A phenylalanine in a loop of the target, a DUF934 domain-containing protein from Cellvibrionales, offers its ring at one side of the binding site. Beyond it lie helices that mix hydrophobic side chains with charged ones. The binder is a helical minibinder of 64 residues. All structures and binding effects described here are inferred by computation, and none has been observed in an experiment.

Target sequence: MPQVLKDNCVVNDDWITLEESSETLPSGDVLLSYDQWQGFSEQITRHDGSVGVIIDGNAEIEEIIEPLLKLPLIAINFPKFADGRGFSAARLLRERFNYTGEIRAVGGFIRDQLYLLSRCGFNAFKFADDTDLSESAKSLKDFSETYQVSVEQKNPLFRRR

Starting binder sequence: SPIARFFNRVKEKVIEGEIEIDDVVELFDSVMKNVDQFTKEEVEEIRLEMEKTLRDINEFIRNQ

Backbone model:
Amino acid sequence: MPQVLKDNCVVNDDWITLEESSETLPSGDVLLSYDQWQGFSEQITRHDGSVGVIIDGNAEIEEIIEPLLKLPLIAINFPKFADGRGFSAARLLRERFNYTGEIRAVGGFIRDQLYLLSRCGFNAFKFADDTDLSESAKSLKDFSETYQVSVEQKNPLFRRR
Amino acid sequence: SPIARFFNRVKEKVIEGEIEIDDVVELFDSVMKNVDQFTKEEVEEIRLEMEKTLRDINEFIRNQ
Repeated sequence: MPQVLKDNCVVNDDWITLEESSETLPSGDVLLSYDQWQGFSEQITRHDGSVGVIIDGNAEIEEIIEPLLKLPLIAINFPKFADGRGFSAARLLRERFNYTGEIRAVGGFIRDQLYLLSRCGFNAFKFADDTDLSESAKSLKDFSETYQVSVEQKNPLFRRR
Repeated sequence: SPIARFFNRVKEKVIEGEIEIDDVVELFDSVMKNVDQFTKEEVEEIRLEMEKTLRDINEFIRNQ
């Protein structure tokens, strides 16, 4: 069963990433590229599960994001770890558009970026390699527990819902 | 700290040849554009780590 790090916990990932060659939506929760989401618009209106979209951090986010805000999951693809444009995309979603759904990092990000990514608004991380997932969950849980023990009050000023 | 760990990992990837200085500059610019998501203490740590990392990378490149 595929897994994802979400809200500091390793959980099963029920989202099915649609293959590029697919012509129909499978049952259940499906994750589409932006192009697929545009191309499957009729099927999406009749789809019995949830739909999420993968966008690139270099997308013209302000031009494409408004219809996506209804979706329960927006994934942001990192072509490589050094591509930092995804930081700004997540921040824009949380602060400008008040998006409260799951913001998921996918692609070439690395474990060492998780803290910075989480502070910019990401709450889910799908690694290409499961070994990074296990170690990252432990790291984030230790930080989260330390923060709660040291500071009982939340600090919402820098992190909006 | 997770901030220090990130910057050290960036330096390691330059030394390993996986990324180049231009990649680092672009990445650091992206981090700086989003520092208002951090506390003042964290921003100071980011600034100091960024300076240290750039110095170490320049030293590495010069000693090639």

The loop phenylalanine is the target's F81. At the start, the binder's first helix runs past it and the target's I110, D112, Y115 and L116. The second helix follows the target from K80 to R91, and the next loop and third helix reach the target's R119. Each trial alters the template, the best binder so far, and is compared with it.

Trial 1 makes the change K13F, and the result is a far poorer predicted binder. In the first helix, K13 lies against the target's F81 and I110, and phenylalanine touches the same residues, so the contacts do not explain the drop. Lysine's flexible chain may supply hydrophobic contact while leaving its charge in water, which a rigid ring cannot do.

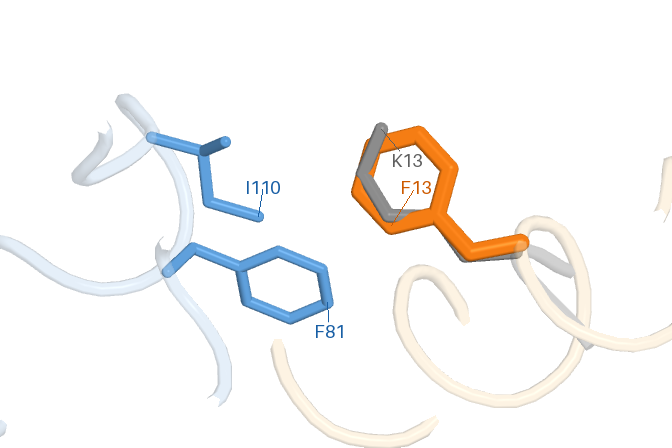
K13F beside the target's F81 and I110, with the old side chain gray, the new one orange and target residues blue. The close-ups each come from a single predicted structure, whose polar contacts are dashed; the text counts only contacts that most of the models share.

Trial 2 combines F6Y and Q37L, giving a poorer predicted binder. Tyrosine in the first helix keeps F6's contacts with the target's D112, Q113 and L116. Leucine in the loop gains the target's C120 but cannot make Q37's hydrogen bond to the target's E95, and binder N34 loses its hydrogen bond to the target's S88. These polar losses may matter, though neither change is isolated.

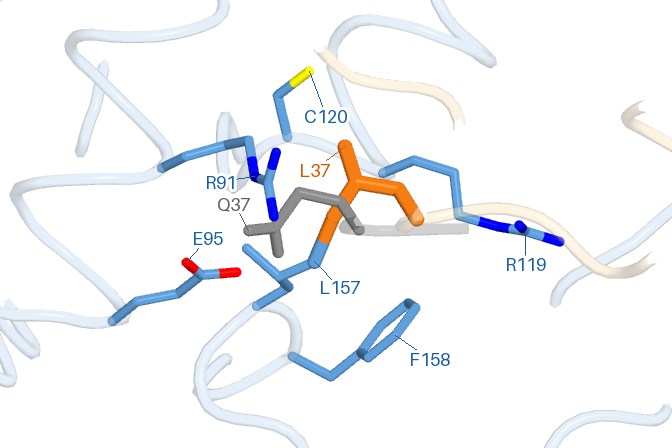
Q37L among the target's R91, E95, R119 and C120.

With K13R, trial 3 yields a poorer predicted binder. Arginine still meets the target's F81 but leaves I110. It preserves the charge and costs less than phenylalanine, which suggests that both lysine's charge and its slender shape suit this spot.

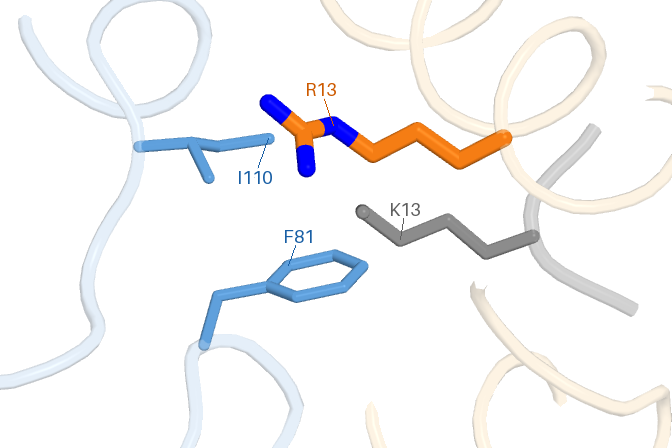
K13R with the target's F81 and I110.

S30A, in trial 4, is about as good a predicted binder as the template. Serine and alanine both rest against the target's G84 from the second helix. Glycine's lack of a side chain lets a small residue approach closely, and the serine hydroxyl appears dispensable.

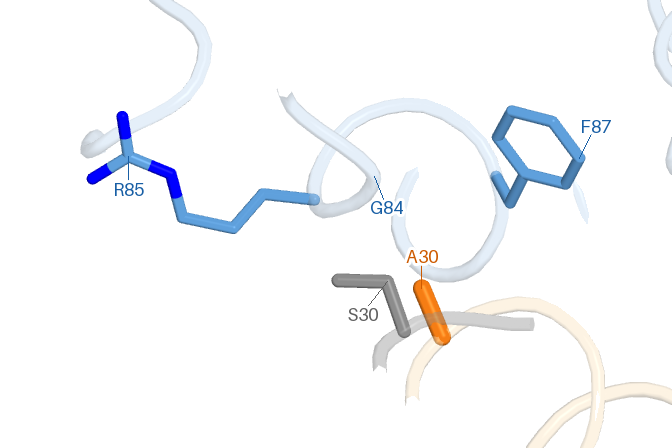
S30A near the target's G84, R85 and F87.

Trial 5 introduces F38W and is a better predicted binder. Both rings sit in the binder's loop against the target's L116 and R119. The larger indole may cover the leucine more fully and give the arginine a broader aromatic face. The gain comes even though binder N34 loses a hydrogen bond to the target's R91 and binder Q37 loses a backbone hydrogen bond to R119. This design becomes the template.

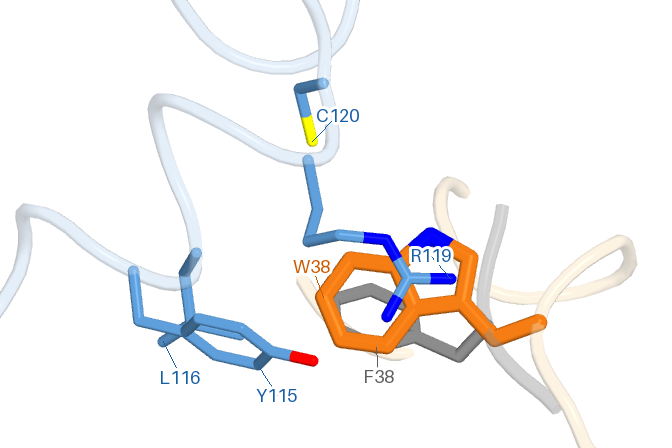
F38W with the target's Y115, L116, R119 and C120.

Trial 6 applies S30A to the new template, and predicted binding is essentially unchanged. Alanine again lies on the target's G84. Binder W38 picks up the target's Y115 without evident benefit, and serine stays.

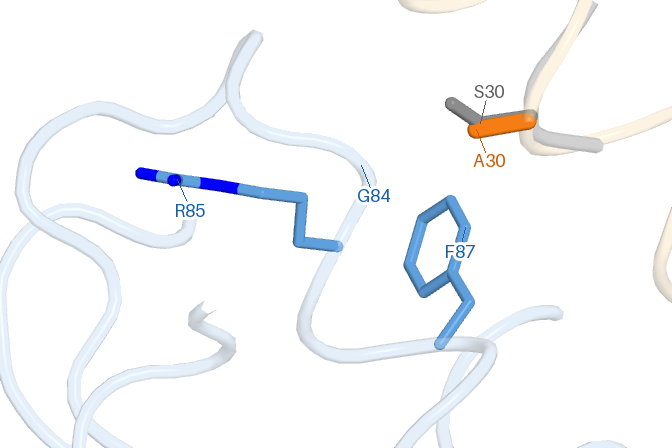
S30A alongside the target's G84, R85 and F87.

F6D makes trial 7 a much poorer predicted binder. The template's F6 spans the target's D112, Q113 and L116, whereas the aspartate variant cannot be placed reliably on the target. Removing a broad hydrophobic surface and putting a negative charge near D112 could both contribute.

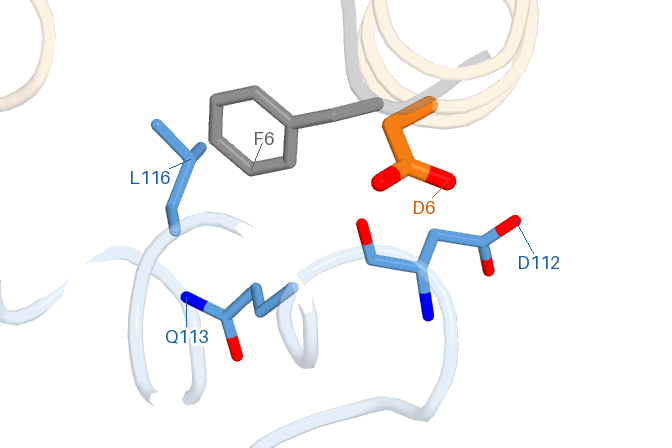
F6D, with the variant laid onto the earlier design's pose, near the target's D112, Q113 and L116.

Trial 8 tries F6L, also a far poorer predicted binder. Leucine retains the target's D112 and Q113 but no longer reaches L116, and binder N34 slips off the target's F87 and S88. Binder E26 gains a salt bridge to the target's K80 while nearing the negative D83. Hydrophobicity alone seems insufficient at position 6, where the ring's reach probably matters.

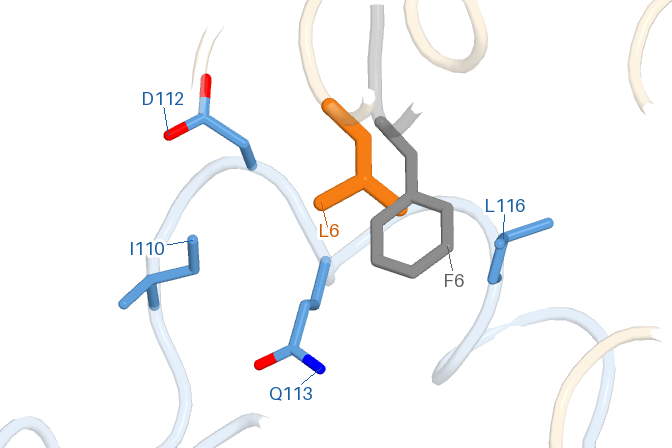
F6L among the target's I110, D112, Q113 and L116.

In trial 9, V35F produces a much poorer predicted binder. V35, in the loop, only grazes the target's R91, and phenylalanine finds no lasting partner. Binder N34 and Q37 regain hydrogen bonds, but N34 loses contact with the target's S88. The effect may be indirect, through the shape of the loop.

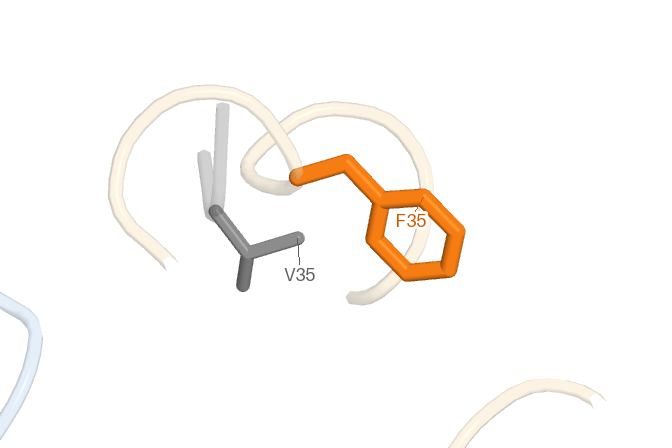
V35F, with no target residue close enough to be drawn.

Trial 10 pairs S30D with V31A and is a far poorer predicted binder. In the template, these second-helix residues meet the target's G84 and its F87 and L116, respectively. The variant has no dependable bound arrangement. Aspartate may be too large and charged for the close approach to glycine, and alanine may leave a hydrophobic gap, but their effects cannot be separated.

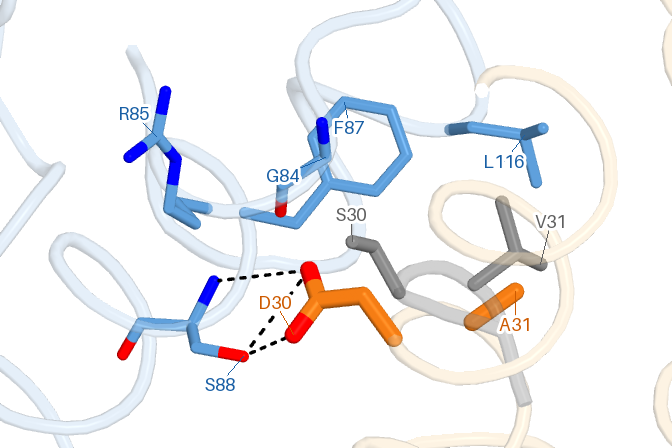
S30D and V31A with the target's G84, F87, S88 and L116.

R5N and R9E together give a much poorer predicted binder in trial 11. From the first helix, R5 touches the target's F143 and R9 forms a salt bridge with the target's D112. With both replaced, the binder's placement becomes uncertain. Turning an attraction to D112 into repulsion is a plausible cause, although the shorter residue at position 5 may share the blame.

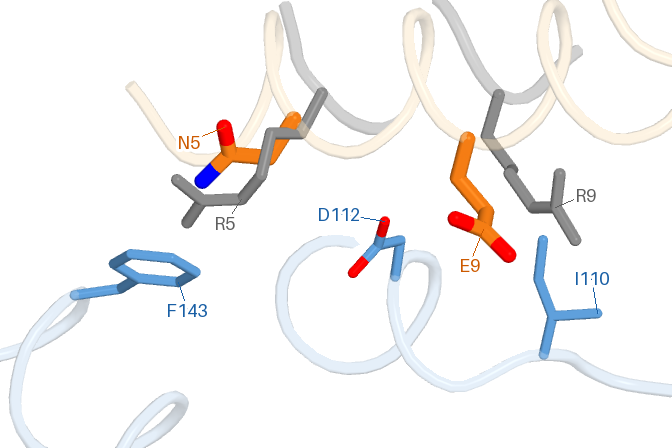
R5N and R9E near the target's I110, D112 and F143.

Trial 12, D23A, is a poorer predicted binder. The aspartate in the second helix forms a salt bridge with the target's K80, while alanine merely brushes the target's A82. Losing that charge pair probably outweighs a new contact between binder E42 and the target's Y147.

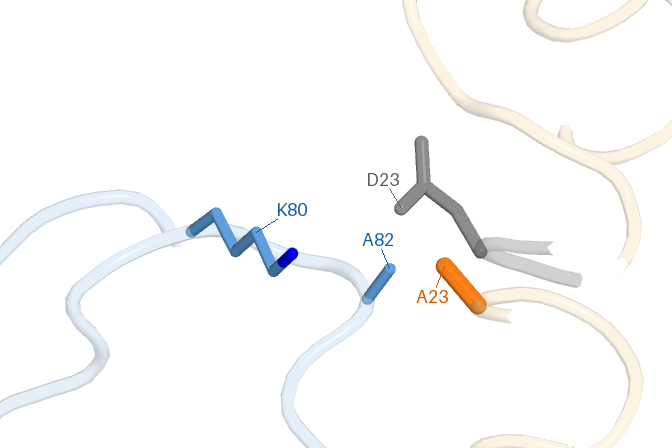
D23A beside the target's K80 and A82.

The change in trial 13 is V35Q, and it leaves a far poorer predicted binder. Glutamine has no persistent contact with the target. Binder N34 again leaves the target's S88, binder K33 loses its backbone hydrogen bond to the target's R91, and binder D36 approaches the similarly charged E95 of the target. With both aromatic and polar replacements faring badly, the compact, branched valine may be holding its neighbours in position.

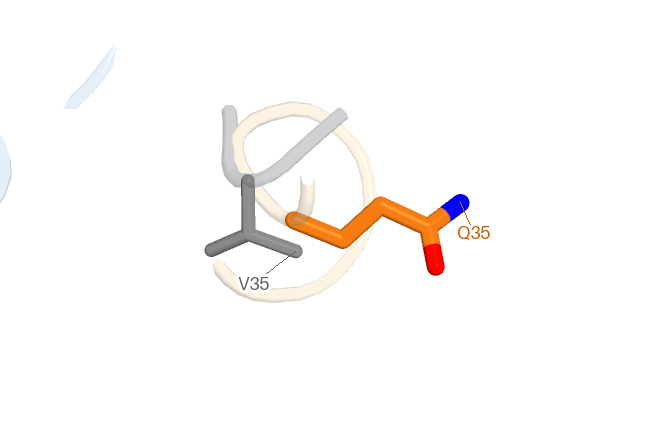
V35Q, with no target residue near enough to show.

Trial 14 brings V31I and K33E together, and the pair gives a better predicted binder. Isoleucine keeps valine's contact with the target's F87 but gives up L116. Position 33, also in the second helix, hydrogen-bonds to the target's R91 through its backbone as before. Isoleucine may fit the ring better, or glutamate may suit the nearby positive charge, but the contacts do not settle which. Both changes enter the template.

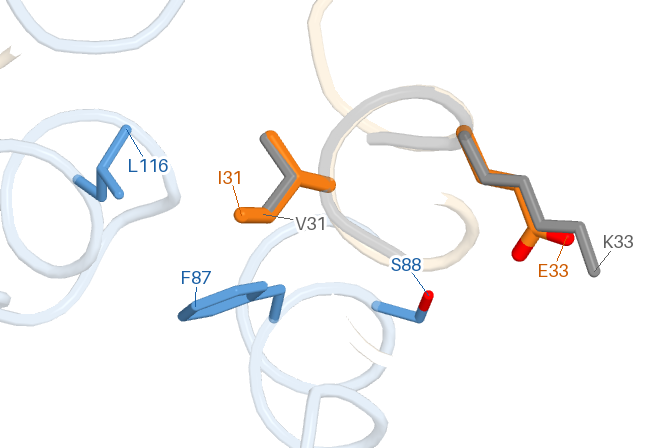
V31I and K33E with the target's F87, S88 and L116.

Q37V with W38F, in trial 15, is neither a better nor a poorer predicted binder. Q37 by now has only glancing contact with the target's R91 and E95. Valine lies against the target's R91 and R119, with a backbone hydrogen bond to the latter, and phenylalanine meets Y115 as well as L116 and R119. Against these gains, binder E33 loses its hydrogen bond to R91 and binder N34 leaves the target's S88. The template stands.

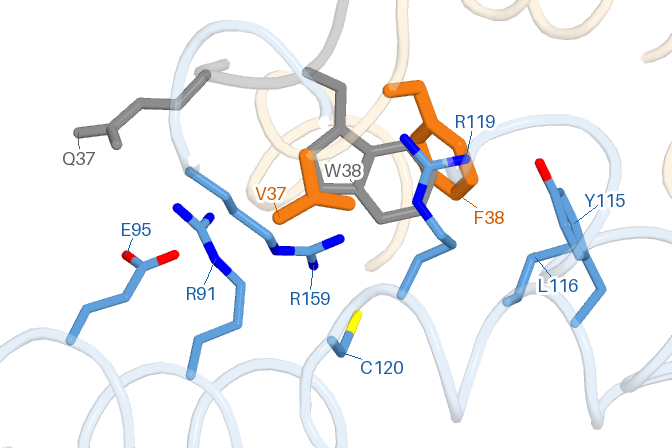
Q37V and W38F among the target's R91, E95, Y115, L116 and R119.

Trial 16 takes W38F alone and is a poorer predicted binder. The smaller ring still touches the target's L116 and R119, but binder N34 loses the target's S88. This agrees with trial 5 in favoring tryptophan, and implies that V37 makes up for the smaller ring in trial 15.

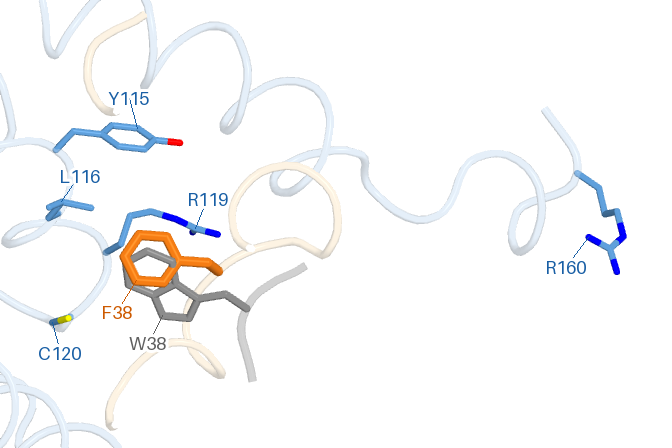
W38F with the target's Y115, L116, R119 and C120.

Combining D23E and Q37V in trial 17 gives a far poorer predicted binder. Glutamate preserves the salt bridge to the target's K80, and valine makes the same contacts as in trial 15. Binder E33 loses its hydrogen bond to the target's R91, and binder D36 comes near the target's acidic E95. The longer acid may shift the binder, or valine may sit poorly beside W38; the trial cannot distinguish these.

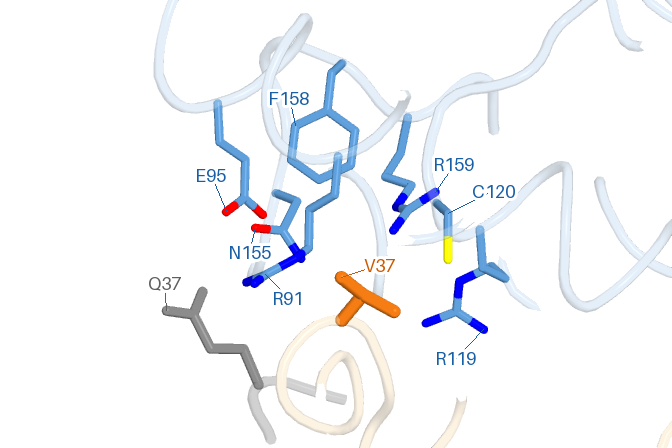
Q37V, with the old binder laid onto the new pose, near the target's R91, E95, R119 and C120.

Trial 18 tests Q37I, a much poorer predicted binder. Isoleucine engages the target's R91, R119 and C120, yet binder N34 withdraws from the target's F87 and S88, and binder E33 loses its backbone hydrogen bond. With W38 present, a branched hydrophobic residue here may gain its own contacts at the expense of the second helix.

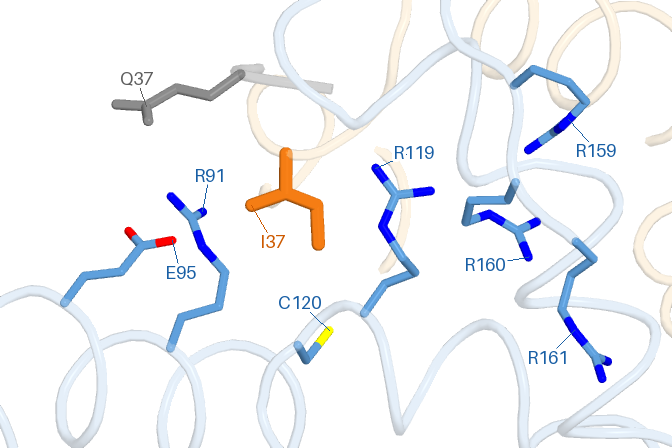
Q37I among the target's R91, E95, R119 and C120.

L27F leaves trial 19 level with the template as a predicted binder. Leucine in the second helix touches the target's A82, while phenylalanine extends across F81, A82, D83, G84 and F87. The ring evidently has room, but the contacts do not explain why the wider coverage brings no gain. Leucine stays.

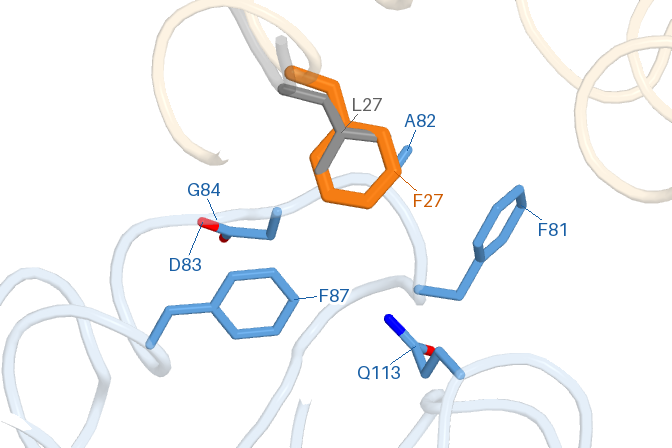
L27F with the target's F81, A82, D83, G84 and F87.

The best design is the template from trial 14, carrying V31I, K33E and F38W. It is a far better predicted binder than the start, and its interface is modelled with confidence.

Final binder sequence: SPIARFFNRVKEKVIEGEIEIDDVVELFDSIMENVDQWTKEEVEEIRLEMEKTLRDINEFIRNQ

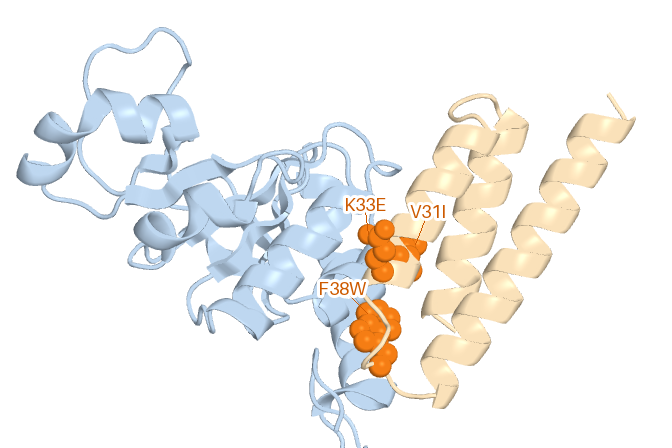
The whole final complex, with the target pale blue, the binder pale orange and side chains that differ from the start as orange spheres.

Against this target, the predictions favor aromatic rings on the patch around its L116: phenylalanine at binder position 6, and tryptophan at 38, where it also meets the target's R119. They favor lysine at 13 across the target's F81 and I110, and a small serine or alanine at 30 over the target's G84. Isoleucine at 31, against the target's F87, is favored together with glutamate at 33. Binder position 27 accepts leucine or phenylalanine.

Around these contacts, the favored design pairs binder R9 with the target's D112 and binder D23 with the target's K80, while binder N34 hydrogen-bonds to the target's S88. Binder D36 and E42 form salt bridges with the target's R91 and R119, though neither is tested directly.

The predictions argue against shrinking the rings at binder positions 6 and 38, replacing K13 or removing the acid at 23. Acids at 9 and 30 are suspect, though each appears only with another change. Valine at 35 and, beside W38, glutamine at 37 are best kept despite scarcely touching the target, since added contacts in this loop can come with losses along the second helix.